The target is an RNA-binding S4 domain-containing protein from Eubacteriales.

Target sequence: MKQQISIDTPFIRLCDLLKYSGAAETGGQAKLVIQSGEVLVNGEVCTMRGKKLYHGDVAAYGGAEYEVCAPSSGSPAPEDPDTAAQPNTPHAGT

Starting antibody Fv, with heavy chain (HC) and light chain (LC) each numbered sequentially: VH: QVQLVQSGAEVKKPGSSVKVSCKASGGTLNNQAQSWVRQAPGQGLEWMGRIIRFLGETNYAQKFQGRVTITADKSTSTAYMELSSLRSEDTAVYYCARGPDGQFGESGRFAYWGQGTLVTVSS VL: DIQMTQSPSSVSASVGDRVTITCRASQGIEAYLAWYQQTPGKAPKLLIYAADRLASGVPSRFSGSGSGTDFTLTISSLQPEDFATYYCQQYSSVPATFGPGTKVDIK

The two are predicted to dock like this:
Amino acid sequence: MKQQISIDTPFIRLCDLLKYSGAAETGGQAKLVIQSGEVLVNGEVCTMRGKKLYHGDVAAYGGAEYEVCAPSSGSPAPEDPDTAAQPNTPHAGT
Amino acid sequence: QVQLVQSGAEVKKPGSSVKVSCKASGGTLNNQAQSWVRQAPGQGLEWMGRIIRFLGETNYAQKFQGRVTITADKSTSTAYMELSSLRSEDTAVYYCARGPDGQFGESGRFAYWGQGTLVTVSS
Amino acid sequence: DIQMTQSPSSVSASVGDRVTITCRASQGIEAYLAWYQQTPGKAPKLLIYAADRLASGVPSRFSGSGSGTDFTLTISSLQPEDFATYYCQQYSSVPATFGPGTKVDIK
Repeated sequence: MKQQISIDTPFIRLCDLLKYSGAAETGGQAKLVIQSGEVLVNGEVCTMRGKKLYHGDVAAYGGAEYEVCAPSSGSPAPEDPDTAAQPNTPHAGT
Repeated sequence: QVQLVQSGAEVKKPGSSVKVSCKASGGTLNNQAQSWVRQAPGQGLEWMGRIIRFLGETNYAQKFQGRVTITADKSTSTAYMELSSLRSEDTAVYYCARGPDGQFGESGRFAYWGQGTLVTVSS
Repeated sequence: DIQMTQSPSSVSASVGDRVTITCRASQGIEAYLAWYQQTPGKAPKLLIYAADRLASGVPSRFSGSGSGTDFTLTISSLQPEDFATYYCQQYSSVPATFGPGTKVDIK
């Protein structure tokens, strides 16, 4: 399963990506899984929580892949479906 | 749509502190950076700092380092900016601002702005 | 820190005029450049992001161009509501920094 992670600035740190994508629930969980060697960046194990991921970089964890999408030279960021509708939708409980 | 609503105007004496609130509603209200930008009368825009809520991380402009504290309360969707040791040159409109929904950014472009809070520092 | 400059500092123009404002960054910021409009007494409003992308609800008479260090905002046919101050802002790196503003006044 491959997800696109849209960022508004040049990079996202690996720990931030895992939390922002929902792959990790907390910063502590993100730290743990990265430092234990469970996360790949572009096919290689990465244990650096602060690893900067740029447009086109791919993090892999837990059978999912997360591709960073950053507009850098005027390319559009992917538009999120249904973003305008979300204010009226109750957050699903977990 | 994201809406940012700030606390009301304040008049302060030099040497005191001010704490301005910014309540967010609507949108996805996710793990975005919440920034503070000020504008002195007749002057331009000046970024003060931001908090990334899900990391608890703050970053302050060097000019304000040591005087500004930015915090957030997830349960009320409210961010706060506290500026201490106030001087007359701190008289300004203080804005909270944040980036667009569905994108992560540490500083980001500011798609959403609060209405502004006038803080007047006079003796 | 990345310093931003703008030119001109002010411009006098008439309704229907084409207005061009330039912005320069002290180092390369690729396309991480935004433009804001501010009318007196109001918060800034995002006009352009990613150097050339129109924000939602912004009229098509506004356009942006540039990359690297040199950027331009163009208003193709000035309208009465466009008399305001315009700011550029880089968001390539922290701290975010703004240009000093360009005031567009009625001639």

Every structure and binding effect described here is predicted by computation, not measured.

## Design 1

With LC S92Y, predicted affinity increases. The serine in CDR-L3 only grazes target P10, whereas tyrosine rests against it, plausibly because an aromatic ring suits proline's nonpolar face. The pose shifts, and contacts from HC Q103 to target D8, LC A31 to target S73 and LC Y32 to the target P71 backbone are lost. This design becomes the reference.

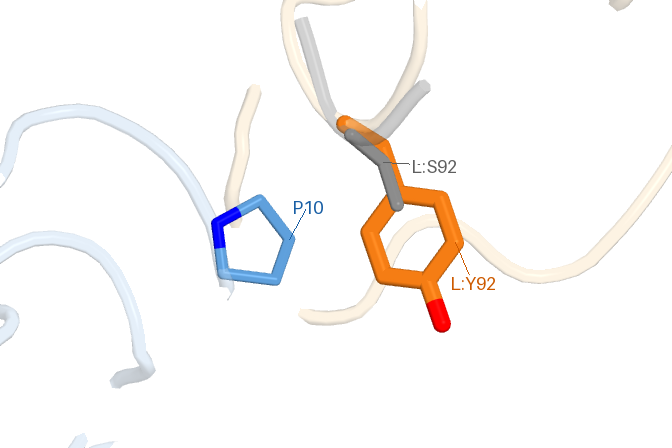
LC S92Y beside target P10, with the old side chain gray, the new one orange and target residues blue. In every panel, a dashed line is a polar contact in that particular model; the description keeps to bonds found in a majority of the models.

## Design 2

HC G102L/E106H is computed to be unfavorable. In the reference CDR-H3, the G102 backbone hydrogen-bonds to target Y20, and E106 forms a salt bridge with target R13 while lying near the like-charged target D16. Histidine would remove both the attraction and the repulsion, but the variant has no reliable pose to show which mutation matters.

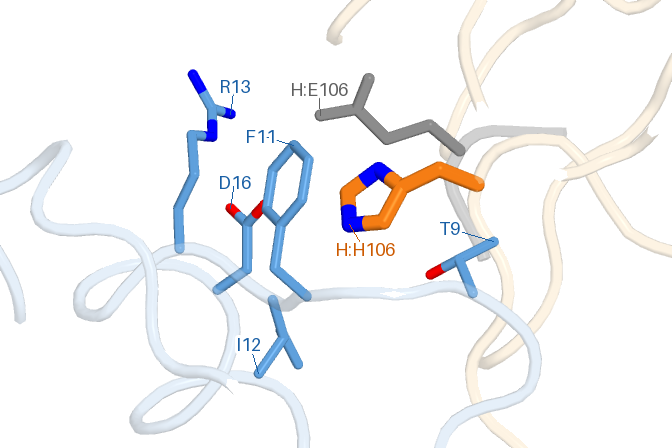
HC E106H with target I12, R13 and D16.

## Design 3

Predicted affinity falls sharply with LC Y32F/Y91D. In the reference, LC Y32 of CDR-L1 lies against target T9, P10 and S72, and LC Y91 of CDR-L3 against target D8. Aspartate beside D8 could be repulsive, although the variant's placement is uncertain and Y32 loses its hydroxyl at the same time.

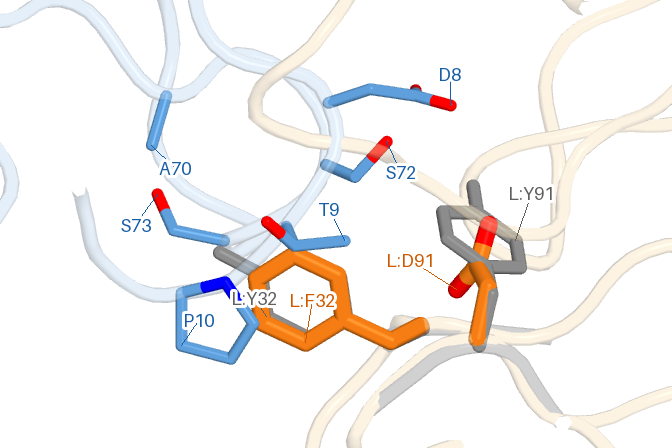
LC Y32F/Y91D laid onto the reference pose, near target D8, T9 and P10.

## Design 4

HC R109F/LC Y91F brings a large decrease in predicted affinity, with no dependable pose. Both original residues touch target D8, and R109 in CDR-H3 adds a salt bridge and a backbone hydrogen bond to it. Phenylalanine cannot pair with that charge, a likely cost that is not separated from the loss of the Y91 hydroxyl.

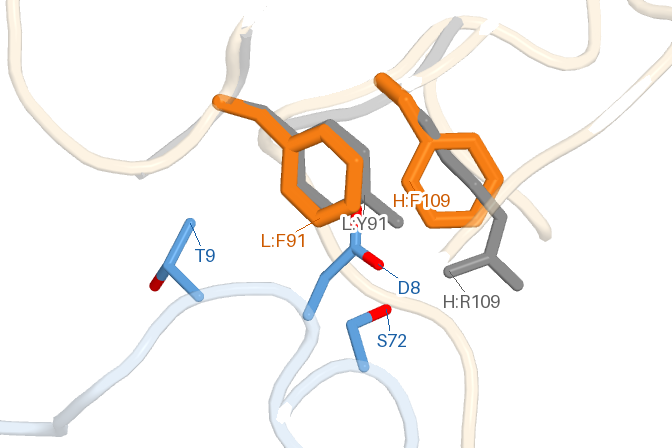
HC R109F/LC Y91F laid onto the reference pose, near target D8 and T9.

## Design 5

LC Y32R/Y91N is computed to be strongly unfavorable. It replaces both rings lining target D8 to P10 with polar side chains. The variant cannot be placed with confidence, so the explanation is tentative: this loop may prefer broad aromatic surfaces.

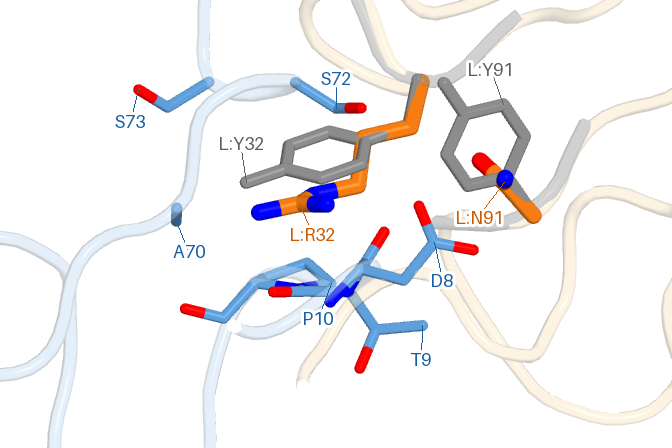
LC Y32R/Y91N laid onto the reference pose, near target D8, T9 and P10.

## Design 6

For HC S107F/LC Y92L, predicted affinity drops steeply and the binding geometry is unresolved. Leucine removes the ring on target P10, while phenylalanine adds bulk at a CDR-H3 position with no consistent target contact. Either could be responsible.

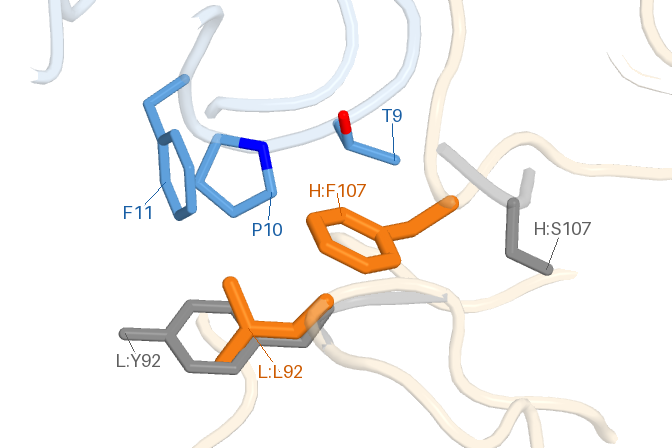
HC S107F/LC Y92L laid onto the reference pose, near target T9, P10 and F11.

## Design 7

Predicted affinity decreases greatly with HC G102Y/LC Y92F, and no trustworthy pose emerges. Phenylalanine keeps a ring available for target P10. Replacing glycine is the bigger chemical change and might disturb its backbone bond to target Y20, but neither mutation is tested alone.

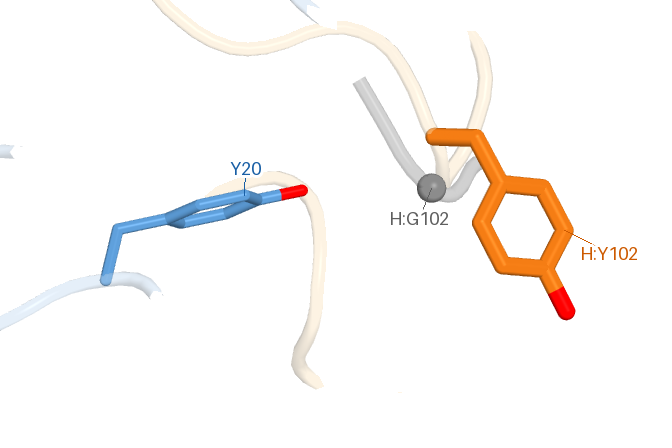
HC G102Y laid onto the reference pose, beside target Y20.

## Design 8

HC F104Y/LC Y91I lowers predicted affinity. In the reference, F104 in CDR-H3 makes backbone-to-backbone hydrogen bonds with target S6 and D8, and its ring nestles against target I12, D16 and Y20. The variant adds a hydroxyl there and removes the LC ring beside target D8, leaving the pose uncertain.

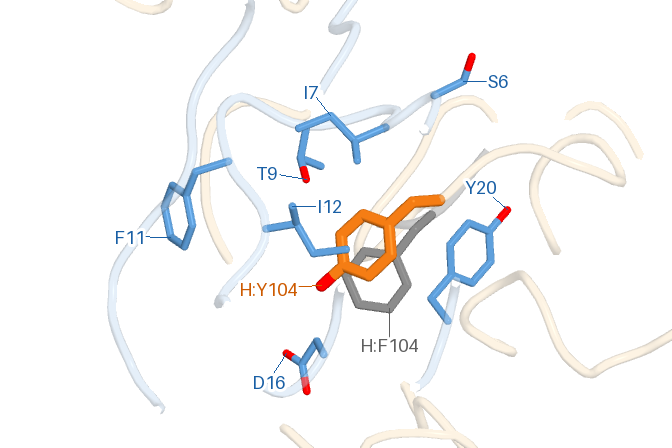
HC F104Y laid onto the reference pose, among target I7, I12, D16 and Y20.

## Design 9

On its own, HC F104Y is computed to be highly unfavorable, again without a credible pose. One added hydroxyl is therefore enough, perhaps because the partly nonpolar site by target I12 and Y20 lacks room for it. The uncertain geometries do not explain why the double mutant of design 8 suffers less.

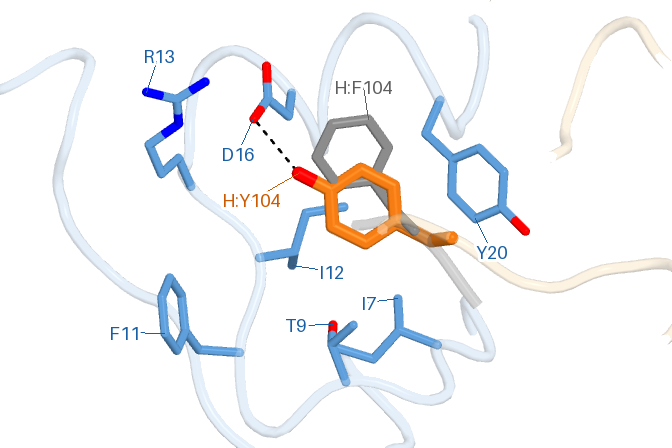
HC F104Y among target I7, I12, D16 and Y20.

## Design 10

With HC G102P/LC A50D, predicted affinity falls a long way. Proline restricts the backbone that bonds to target Y20, and aspartate adds charge at a CDR-L2 position with no lasting target contact. Lacking a reliable model of the complex, the two effects cannot be separated.

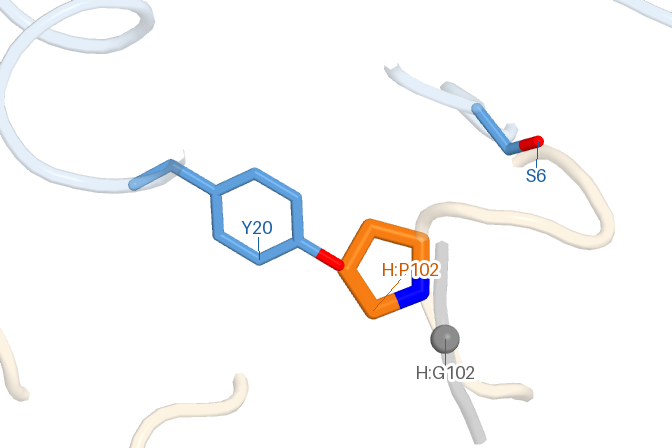
HC G102P laid onto the reference pose, near target S6 and Y20.

## Design 11

HC G102I/Q103L causes a steep fall in predicted affinity and leaves the pose in doubt. Both original residues hydrogen-bond to target Y20 through their backbones, and Q103 also touches target S6. Every G102 replacement has fared poorly, suggesting a need for glycine's small size or flexibility, though each comes with a second mutation.

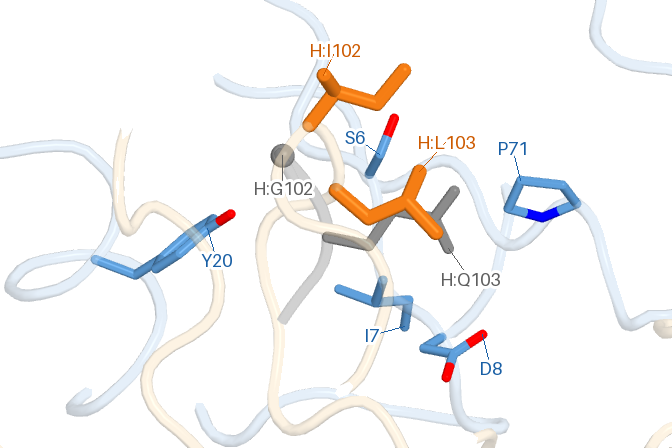
HC G102I/Q103L laid onto the reference pose, near target S6, D8 and Y20.

## Design 12

Predicted affinity decreases with HC L55K. The CDR-H2 leucine leans on target K19, whose long aliphatic stem can accommodate a nonpolar neighbor. Lysine would weaken that fit and bring a like charge close, a reasonable inference given that no firm pose is obtained.

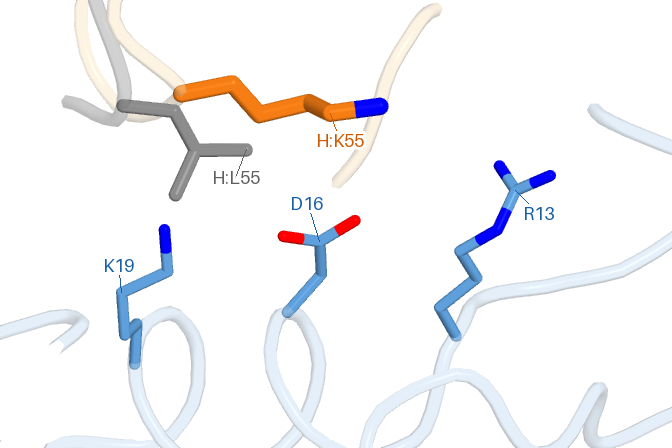
HC L55K near target R13, D16 and K19.

## Design 13

HC L55I leaves predicted affinity essentially unchanged. Isoleucine keeps the contact with target K19, suggesting that nonpolar character matters more here than exact branching. The reference retains leucine.

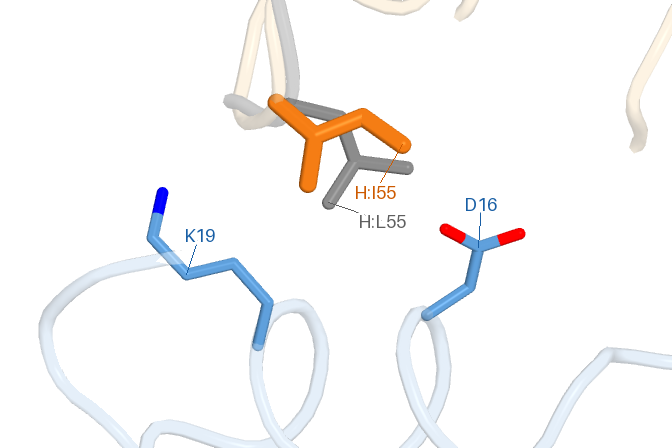
HC L55I near target D16 and K19, with the old binder laid onto the new pose.

## Design 14

HC F54L/LC A31R is computed to be about neutral. HC 54 in CDR-H2 moves its contact from target K19 to Y20, and LC 31 in CDR-L1 goes from brushing target S72 to lying against G74. HC Q103 regains target D8, but HC E57 loses a salt bridge with target R13. These changes may offset one another, and neither mutation is kept.

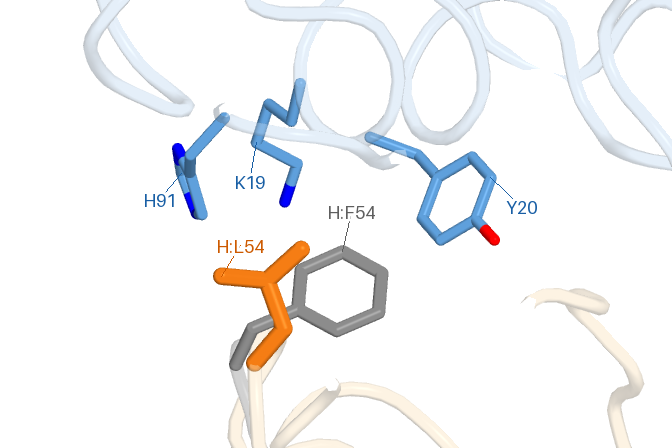
HC F54L near target K19 and Y20, with the old binder laid onto the new pose.

## Design 15

Predicted affinity rises substantially with HC F54I/G105T. The local contacts do little to explain it: I54 only skims target K19 and Y20, where phenylalanine sat against K19, and T105 in CDR-H3 lightly meets target D8 and T9, where glycine grazed only T9.

The gain may come from the shifted pose. HC F104 gains contact with target I7 and a backbone hydrogen bond to target Y20 while leaving D16. HC Q103 picks up target D8, and HC R109 loses its close contact and backbone bond there. Neither mutation can be credited alone, and both enter the new reference.

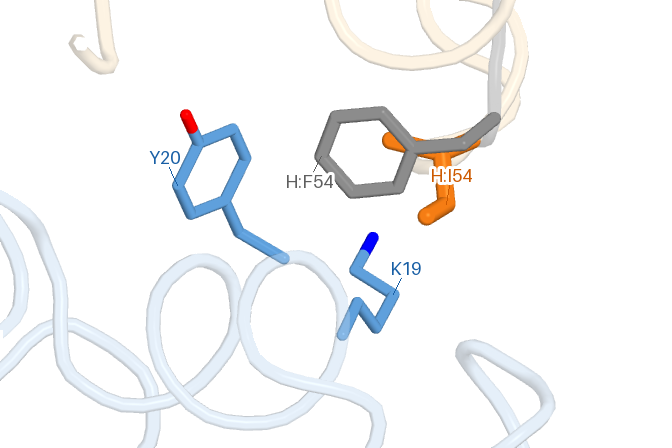
HC F54I near target K19 and Y20, with the old binder laid onto the new pose.

## Design 16

HC L55K/D101E is computed to be unfavorable. Leucine in the reference now touches target D16, K19 and Y20, with a backbone hydrogen bond to K19. Lysine forms a salt bridge with D16 but gives up K19 and Y20, while HC 101 in CDR-H3 has no persistent target contact in either form. The shifted pose restores some CDR-H3 contacts, yet the result agrees with design 12: a charge seems a poor trade for nonpolar contact at HC 55.

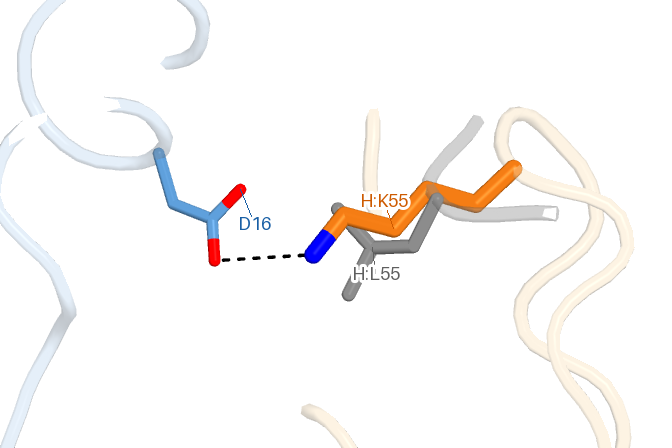
HC L55K beside target D16, with the old binder laid onto the new pose.

## Design 17

With LC Y32F/Y91G, predicted affinity falls markedly. F32 still covers target D8, T9 and P10 but loses the hydrogen bond to the T9 backbone, and G91 hardly reaches D8. As the pose moves, HC Q103 loses its packing against target S6 and D8, although HC R109 settles closer to D8. The missing hydroxyl and the missing ring may both contribute.

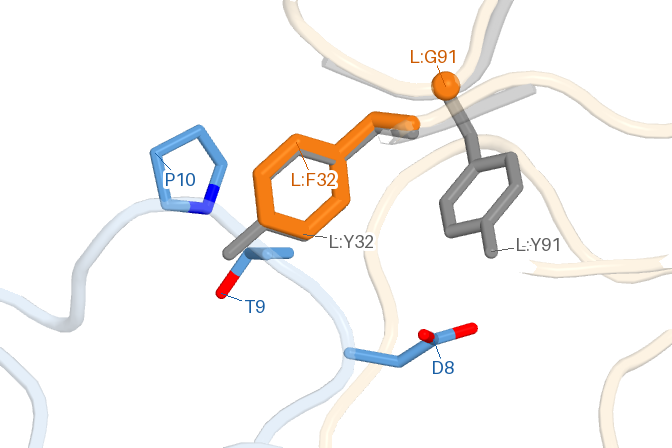
LC Y32F/Y91G near target D8, T9 and P10, with the old binder laid onto the new pose.

## Design 18

HC N31K/LC Y49F increases predicted affinity. In CDR-H1, lysine keeps asparagine's contact with target Y20 and adds a hydrogen bond to its backbone, perhaps thanks to its longer reach. Framework position LC 49 has no regular target contact before or after. The new bond is an appealing explanation, but the pose also shifts and neither mutation is isolated. Both are carried forward.

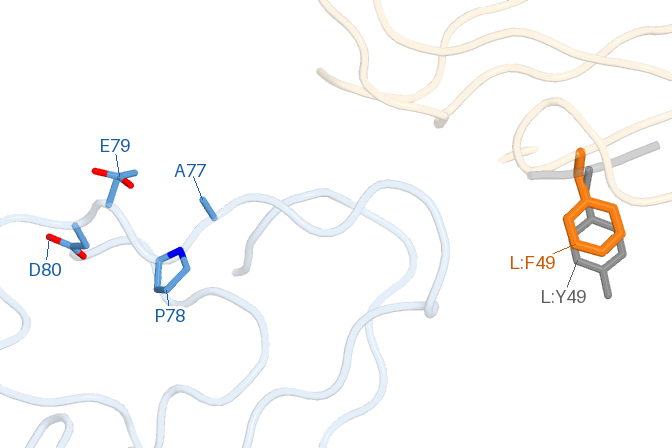
LC Y49F with target A77, P78, E79 and D80.

## What the predictions favor

Design 18 is the best overall, combining HC N31K/F54I/G105T with LC Y49F/S92Y. Its predicted affinity is far above that of the starting antibody, and its interface is modelled with confidence.

Final sequences: VH: QVQLVQSGAEVKKPGSSVKVSCKASGGTLNKQAQSWVRQAPGQGLEWMGRIIRILGETNYAQKFQGRVTITADKSTSTAYMELSSLRSEDTAVYYCARGPDGQFTESGRFAYWGQGTLVTVSS VL: DIQMTQSPSSVSASVGDRVTITCRASQGIEAYLAWYQQTPGKAPKLLIFAADRLASGVPSRFSGSGSGTDFTLTISSLQPEDFATYYCQQYYSVPATFGPGTKVDIK

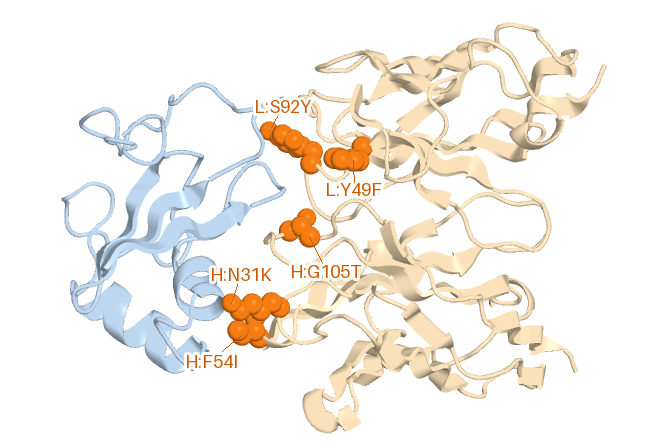
The final complex, with the target pale blue, the binder pale orange and side chains that differ from the start as orange spheres.

The predictions favor a binder that grips both the target's S6 to I12 stretch and its helix at D16, K19 and Y20. HC F104 bridges the two, bonding backbone to backbone with target S6 and D8 and contacting I7, T9, I12 and Y20. Keep it as phenylalanine.

Around it, the model favors polar partners: HC Q103 bonds to target S6, HC T105 to the target D8 backbone, and HC R109 pairs with the D8 charge. The neighboring loop suits tyrosines, with LC Y92 on target P10 and LC Y32 spanning D8 to P10 and bonding to the T9 backbone.

On the helix, the preference is for aliphatic residues at HC 54 and 55. These are flanked by HC K31, which bonds to the target Y20 backbone, and HC E57, which pairs with target K19.

The clearest mutations to avoid are HC F104Y and HC L55K, each computed to be unfavorable alone. HC G102 and LC Y91 also look worth preserving, though that evidence comes entirely from double mutants, most with uncertain poses.